# Shaping a minibinder for 3-dehydroquinate dehydratase

The target is 3-dehydroquinate dehydratase from Roseiflexus castenholzii: MKILVIHGPNLNMLGRREPEVYGSVTLDEINAILQERAAAVGVTLLTVQSNHEGALIDFLQAEGWDADGIIINPGALTHYGLALRDALAMLKAPIIEVHLSNVYRREPFRHTSVIAPVATGQIAGLGWRGYLLAIEWLLGTRGQGPGTRDQALGTRD

The starting binder has 63 residues: QNISISPEGNARYAERVVEEIREVLEENGGKVPPSDDLEIRFWNQDTGEVTLEITQEDALAAQ

Backbone model:
Amino acid sequence: MKILVIHGPNLNMLGRREPEVYGSVTLDEINAILQERAAAVGVTLLTVQSNHEGALIDFLQAEGWDADGIIINPGALTHYGLALRDALAMLKAPIIEVHLSNVYRREPFRHTSVIAPVATGQIAGLGWRGYLLAIEWLLGTRGQGPGTRDQALGTRD
Amino acid sequence: QNISISPEGNARYAERVVEEIREVLEENGGKVPPSDDLEIRFWNQDTGEVTLEITQEDALAAQ
């Protein structure tokens, strides 16, 4: 199983910039938490962060065709990243959109995600725990295989 | 494209979401974060129907 984690613009500054809004957990710590979880279950996890939409698109084109799941925090590209959306739409993998911010204010553009139409799910307002819940959902898609029900201990006969 | 977890897996995942929301509330001194901030939502991409939705109200009700 291969999972991609895509971090959009400015997310490399987590833990240093506006910790009152985004928390003090760094992007490296988030990636480490996810890598530990993936390693514990034998899942390959690849991560990227870029301030450049085209670099995120290139990563998706290079690694996305055989990915089994995608976790993406698009940053501000959430609201205007149509090229990124189109790159995601070409892929078969389920896409979980994550937002760290637990503050949705009344700017109309903050209420619109151009990623949501191609996403399988959205997790917002849980900080770094949103990434944890995203990977757990994706892991749940493999561990619920058809044979598990037929092989339930003590219930066969 | 329309990958989903089983009904049993959905229930287990919902329990995990509730646990993580409670951790966020405890880290915030037991105070409810600003309203409208916590949202977990999954869809069937073929139908557009919501297949799972969990809010902070759901986590508080599950105590």

Every structure and binding outcome here is a computer prediction, not a measurement.

The site includes a target strand, G121 to A124, its flanking loops, and a helix bearing R129, L133, E136 and W137. The binder lays its own strand and helix against them. Each mutant is compared with the parent, meaning the best design so far.

## 1. Positions 1 and 45

Problem: The swaps are Q to A at position 1 and Q to S at position 45. Binder Q1 grazes target K92, while Q45 hydrogen-bonds to the backbone of target V118 and A119 and rests on A119 and T120. What follows from shortening both?

Solution: A large predicted loss, so the parent stays. The mutant cannot be placed reliably on the target, and neither swap can be singled out.

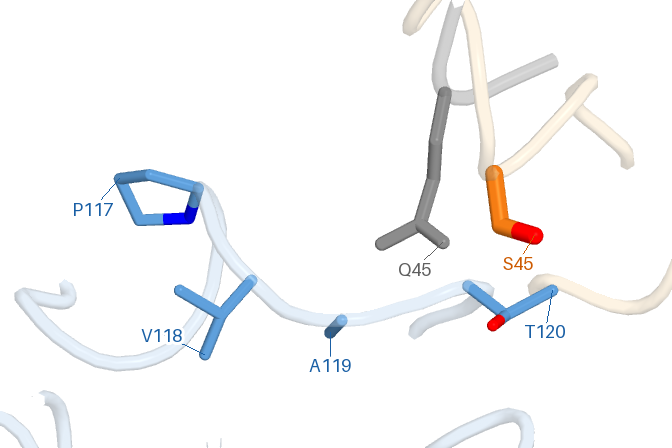
Q to S at position 45, overlaid on the parent's pose near target V118, A119 and T120, with the old side chain gray, the new orange and target residues blue. Only one of the repeated predictions is pictured each time, with dashes for its possible hydrogen bonds; the text goes by what most predictions agree on, which may be fewer bonds.

## 2. Position 5

Problem: Binder I5 lies against target W137, G140 and T141. Does I to L at position 5 matter?

Solution: It is predicted to improve binding, and the mutant becomes the parent. Leucine keeps the same partners, so its different branching may simply fit them better. Elsewhere, binder E23 eases off target R129.

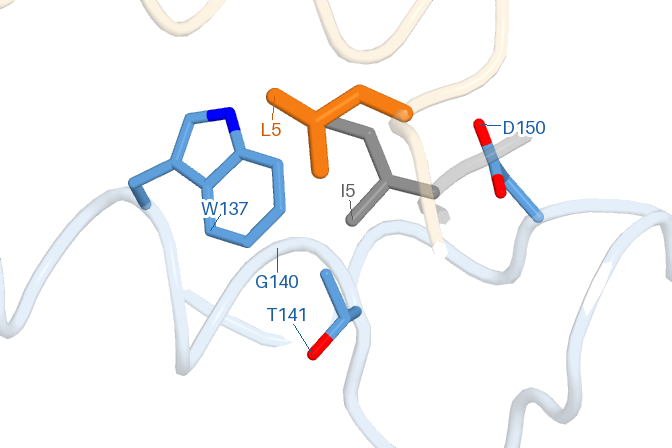
I to L at position 5, beside target W137, G140 and T141.

## 3. Position 21

Problem: Binder I21 sits in the helix, touching target L126. What does I to V at position 21 do?

Solution: It brings a predicted gain and is carried forward. Valine still touches L126, and binder Q1 leaves target K92. These contacts do not explain the gain.

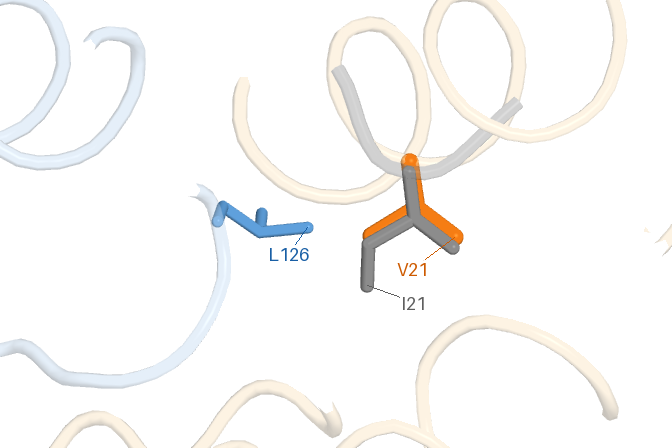
I to V at position 21, beside target L126.

## 4. Positions 27 and 36

Problem: Binder E27 forms a salt bridge with target R129, and loop residue D36 skims target V21, S101, N102, G125 and L126. How do E to D at position 27 and D to E at position 36 fare?

Solution: The pair is predicted to impair binding and is dropped. D27 keeps the bridge, but E36 finds no lasting partner. The binder shifts, and its S35 and D37 lose backbone hydrogen bonds to target N102, a possible cause.

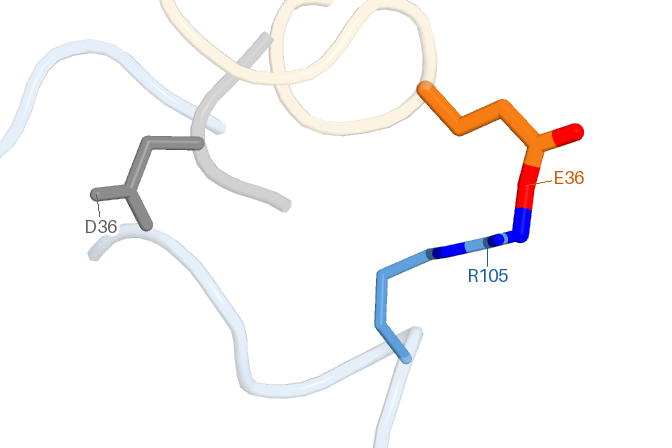
D to E at position 36 near target R105, with the parent overlaid on the mutant's pose.

## 5. Position 23

Problem: On the binder helix, E23 only brushes target R129. What comes of E to W at position 23?

Solution: A predicted loss, leaving the parent in place. Tryptophan leans on R129 and binder I40 reaches target L126, but the binder moves and its S35 loses the backbone bond to target N102. Fitting the bulky ring may cost more than it returns.

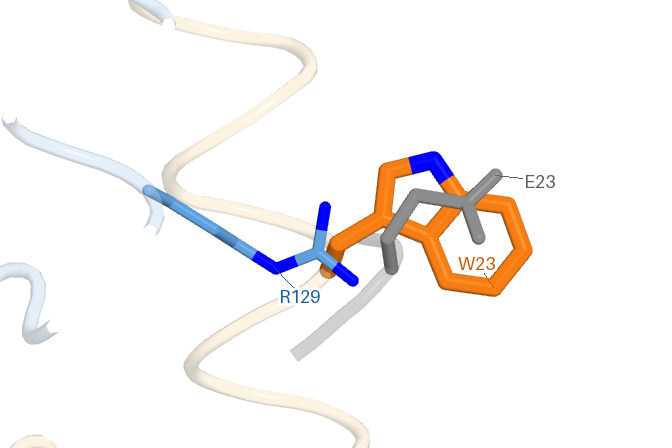
E to W at position 23, beside target R129.

## 6. Position 45

Problem: In this parent, binder Q45 hydrogen-bonds to the backbone of target A119. What does Q to S at position 45 do alone?

Solution: Predicted binding hardly changes, and the parent stays. Serine holds no steady contact, and binder F42 leaves target T120. The bond seems dispensable here, so this swap alone may not explain mutant 1.

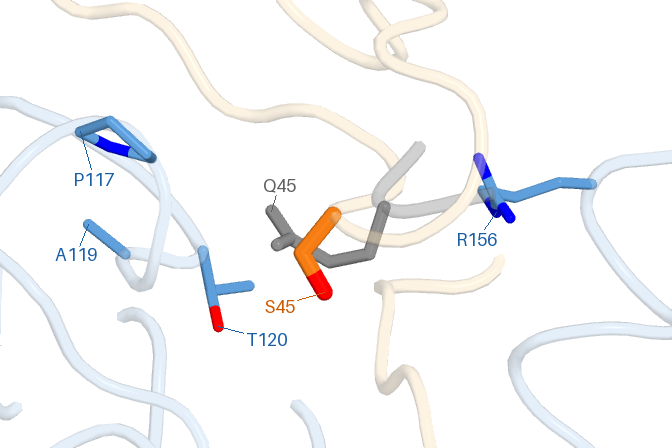
Q to S at position 45, near target P117, A119 and T120.

## 7. Positions 2 and 5

Problem: Binder N2 grazes target R156, and L5 rests on target W137, G140 and T141. What happens with N to K at position 2 and L to Y at position 5?

Solution: The result is a predicted loss, and neither is kept. K2 brushes target K92, while Y5 bonds to the W137 backbone and touches W137 and G140 but not T141. In the shifted pose, binder S35 trades its bond to target N102 for contact with S101. Tyrosine's bulk may be responsible, though it is not tested alone.

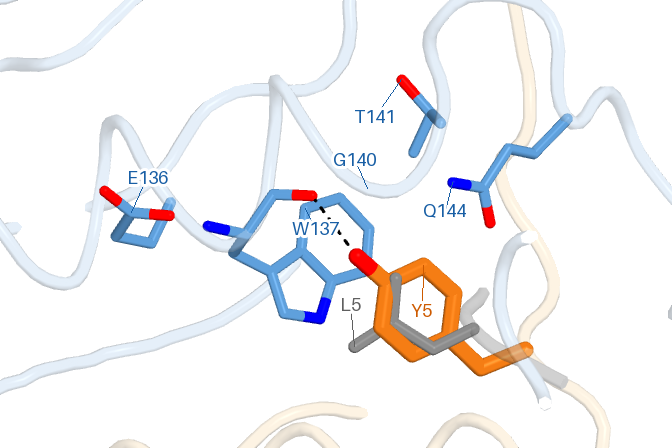
L to Y at position 5, beside target W137, G140 and T141.

## 8. Position 13

Problem: Binder Y13 reaches from the helix to target L133, E136 and W137, and hydrogen-bonds to the L133 backbone. How does Y to A at position 13 fare?

Solution: It is predicted to impair binding severely and is discarded. No trustworthy pose emerges. Alanine plausibly offers too little nonpolar surface to the target helix.

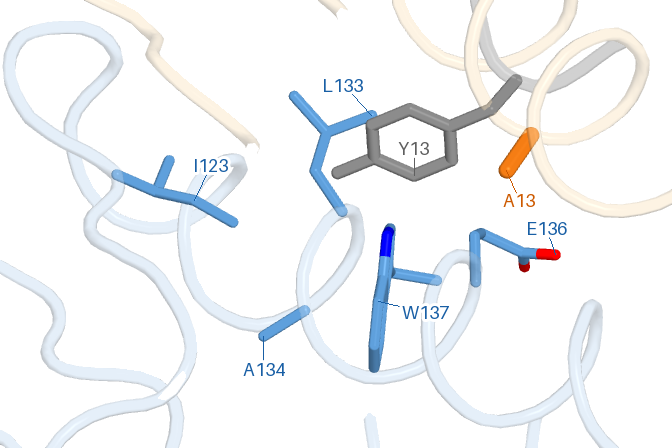
Y to A at position 13, overlaid on the parent's pose near target L133, E136 and W137.

## 9. Positions 3 and 13

Problem: Binder I3, in the opening loop, contacts target P94, W137 and T141, while Y13 covers target L133, E136 and W137. What about I to A at position 3 with Y to V at position 13?

Solution: Together they give a predicted gain and form the new parent. A3 only skims target K92, P94 and W137, and V13 sits against W137. The binder resettles: L5 leaves its partners, S6 meets target W137 and bonds to the G140 backbone, and binder E8 also meets G140. The smaller side chains may permit a better seating, but their contributions cannot be separated.

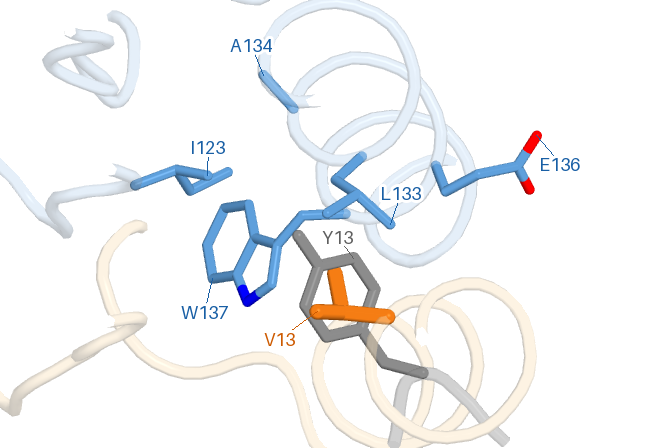
Y to V at position 13, near target L133, E136 and W137.

## 10. Position 1

Problem: Binder Q1 now lightly touches target G145 and P146. Does Q to K at position 1 make a difference?

Solution: Predicted binding is about level, so Q1 remains. Lysine merely grazes target A89, suggesting that this chain end contributes little.

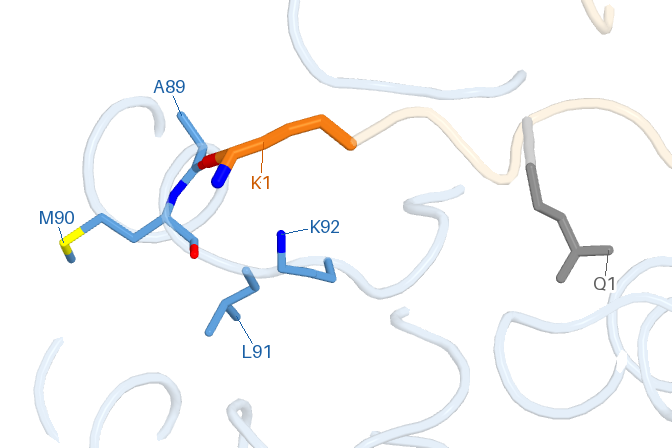
Q to K at position 1 near target A89 and K92, with the parent overlaid on the mutant's pose.

## 11. Positions 20 and 40

Problem: Binder E20, in the helix, forms a salt bridge with target R129, and I40, in the strand, lies on target I123. What follows E to Q at position 20 and I to Q at position 40?

Solution: The predicted loss is large, and the parent stands. The mutant has no dependable pose. One swap removes a charge and the other makes a hydrophobic contact polar, so either or both could be responsible.

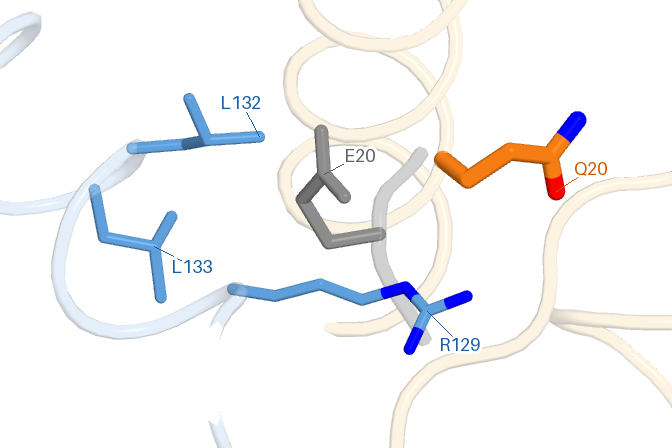
E to Q at position 20, near target R129, L132 and L133.

## 12. Position 36

Problem: Binder D36 now rests on target S101 and hydrogen-bonds to the N102 backbone. What does D to P at position 36 do?

Solution: Little changes in predicted binding, and the parent is retained. Proline only brushes target S101, N102 and G125, which suggests the aspartate's bond is not essential.

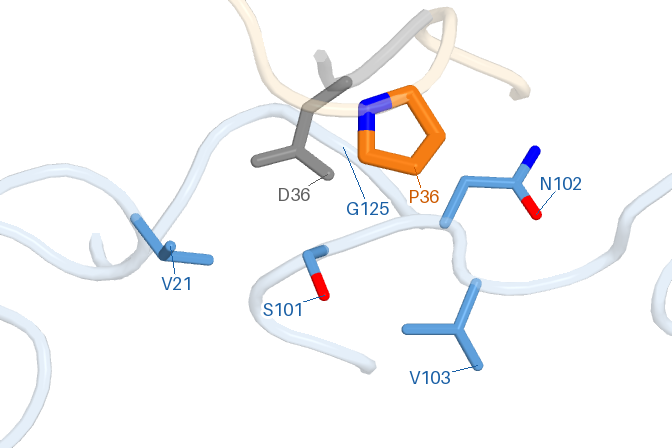
D to P at position 36, near target S101, N102 and G125.

## 13. Position 36

Problem: Binder D36 still meets target S101 and N102. How does D to E at position 36 fare alone?

Solution: It is predicted to bind about as well as the parent, which stays. E36 lies against target L126 and forms a backbone hydrogen bond with it, perhaps an even trade for the old contacts.

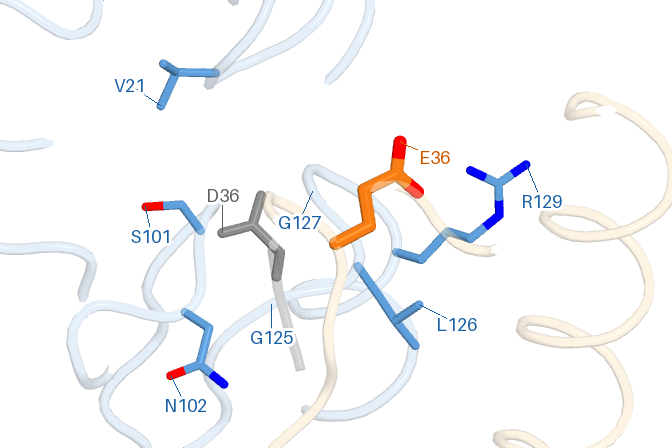
D to E at position 36, near target S101, N102 and L126.

## 14. Positions 12 and 39

Problem: Binder R12, in the helix, forms a salt bridge with target E136 and touches L139, but sits near the target's like-charged R37. Binder E39 pairs through its backbone with target A124. What comes of R to Y at position 12 and E to L at position 39?

Solution: They are predicted to impair binding greatly and are dropped. Y12 touches E136 without a bridge, while L39 keeps the backbone pairing and reaches target Y104. Binder S6 gains bonds to target W137 and T141, but binder E8 and R16 lose packing against target G140 and E136, respectively. The missing bridge is a plausible cause, though neither swap is isolated.

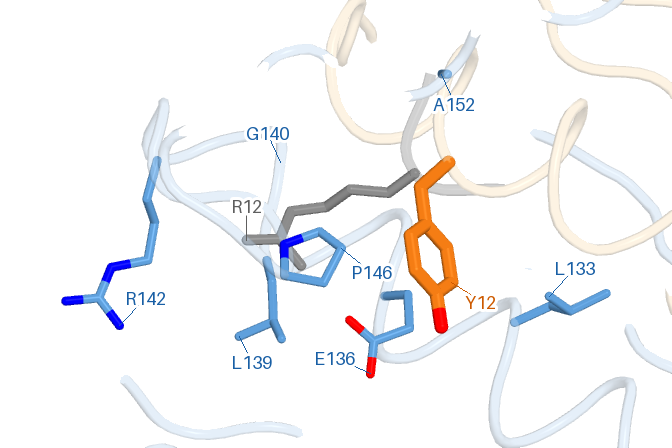
R to Y at position 12, near target E136 and L139.

## 15. Position 36

Problem: Binder D36 offers an acidic side chain to target S101 and N102. What happens with D to L at position 36?

Solution: A predicted gain makes this mutant the parent. Leucine only skims target G125 and L126, but neighboring binder D37 now rests on target N102 and forms a backbone bond with G125. Since proline gives no gain, removing the charge seems insufficient; leucine may favor a loop shape that positions D37.

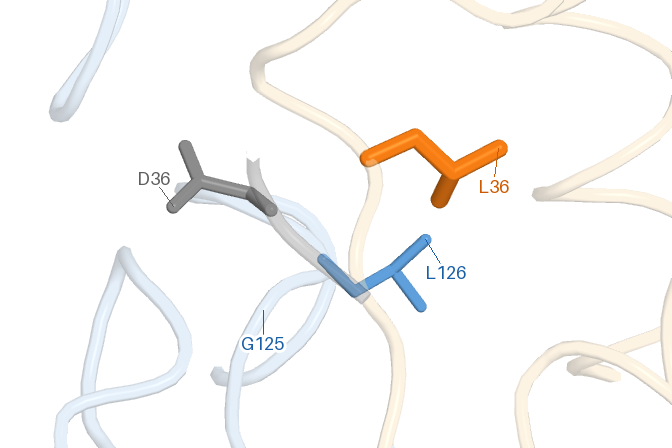
D to L at position 36 near target G125 and L126, with the parent overlaid on the mutant's pose.

## 16. Position 19

Problem: Binder E19, in the helix, has no lasting target contact. Does E to T at position 19 matter?

Solution: Predicted binding is essentially unchanged, and E19 stays. Threonine also lacks a steady partner, probably because this position lies outside the interface.

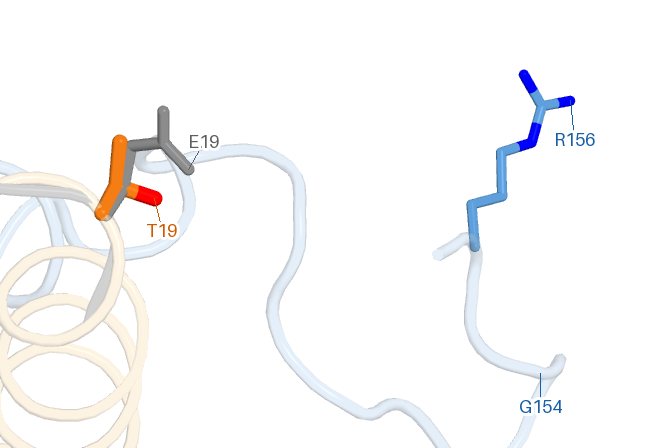
E to T at position 19, with target G154 and R156.

## What this target wants

The best design is mutant 15, which carries A3, L5, V13, V21 and L36 and shows a large predicted gain over the start: QNASLSPEGNARVAERVVEEVREVLEENGGKVPPSLDLEIRFWNQDTGEVTLEITQEDALAAQ

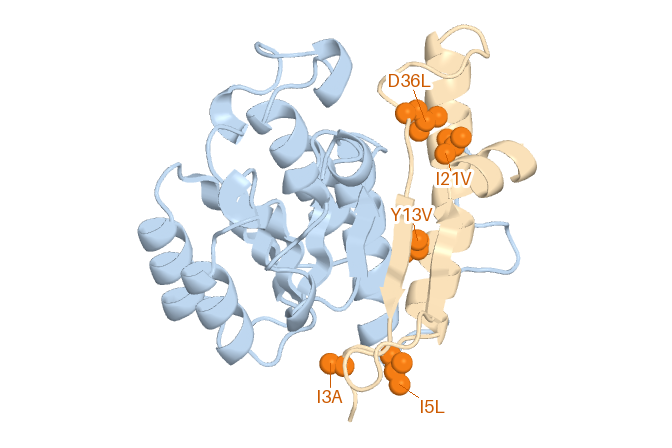
The whole complex, with the target pale blue, the binder pale orange and side chains that differ from the start as orange spheres.

The predictions favor a binder strand whose backbone, at E39, R41 and W43, pairs with target A124, Q122 and T120. Hydrophobic side chains accompany it: binder I40 on target I123, F42 among target I96, I123 and W137, and W43 along target A119 to Q122.

On the binder helix, they favor complementary charges around a nonpolar center. Binder R12 and R16 bridge to target E136, and binder E20, E23 and E27 to target R129. Between them, binder V13 and V17 meet target W137 and L133. Valine is preferred to isoleucine at position 21, while V13 is supported only together with A3.

In the binder loops, they favor leucine at positions 5 and 36, although neighboring S6 and D37 make the close contacts in the best design. Positions 1, 19 and 45 tolerate the single swaps tried.

The predictions disfavor alanine at position 13 and tryptophan at 23. Paired swaps also warn, less specifically, against tyrosine at 5, a polar residue at 40, and removing the charge at 12 or 20.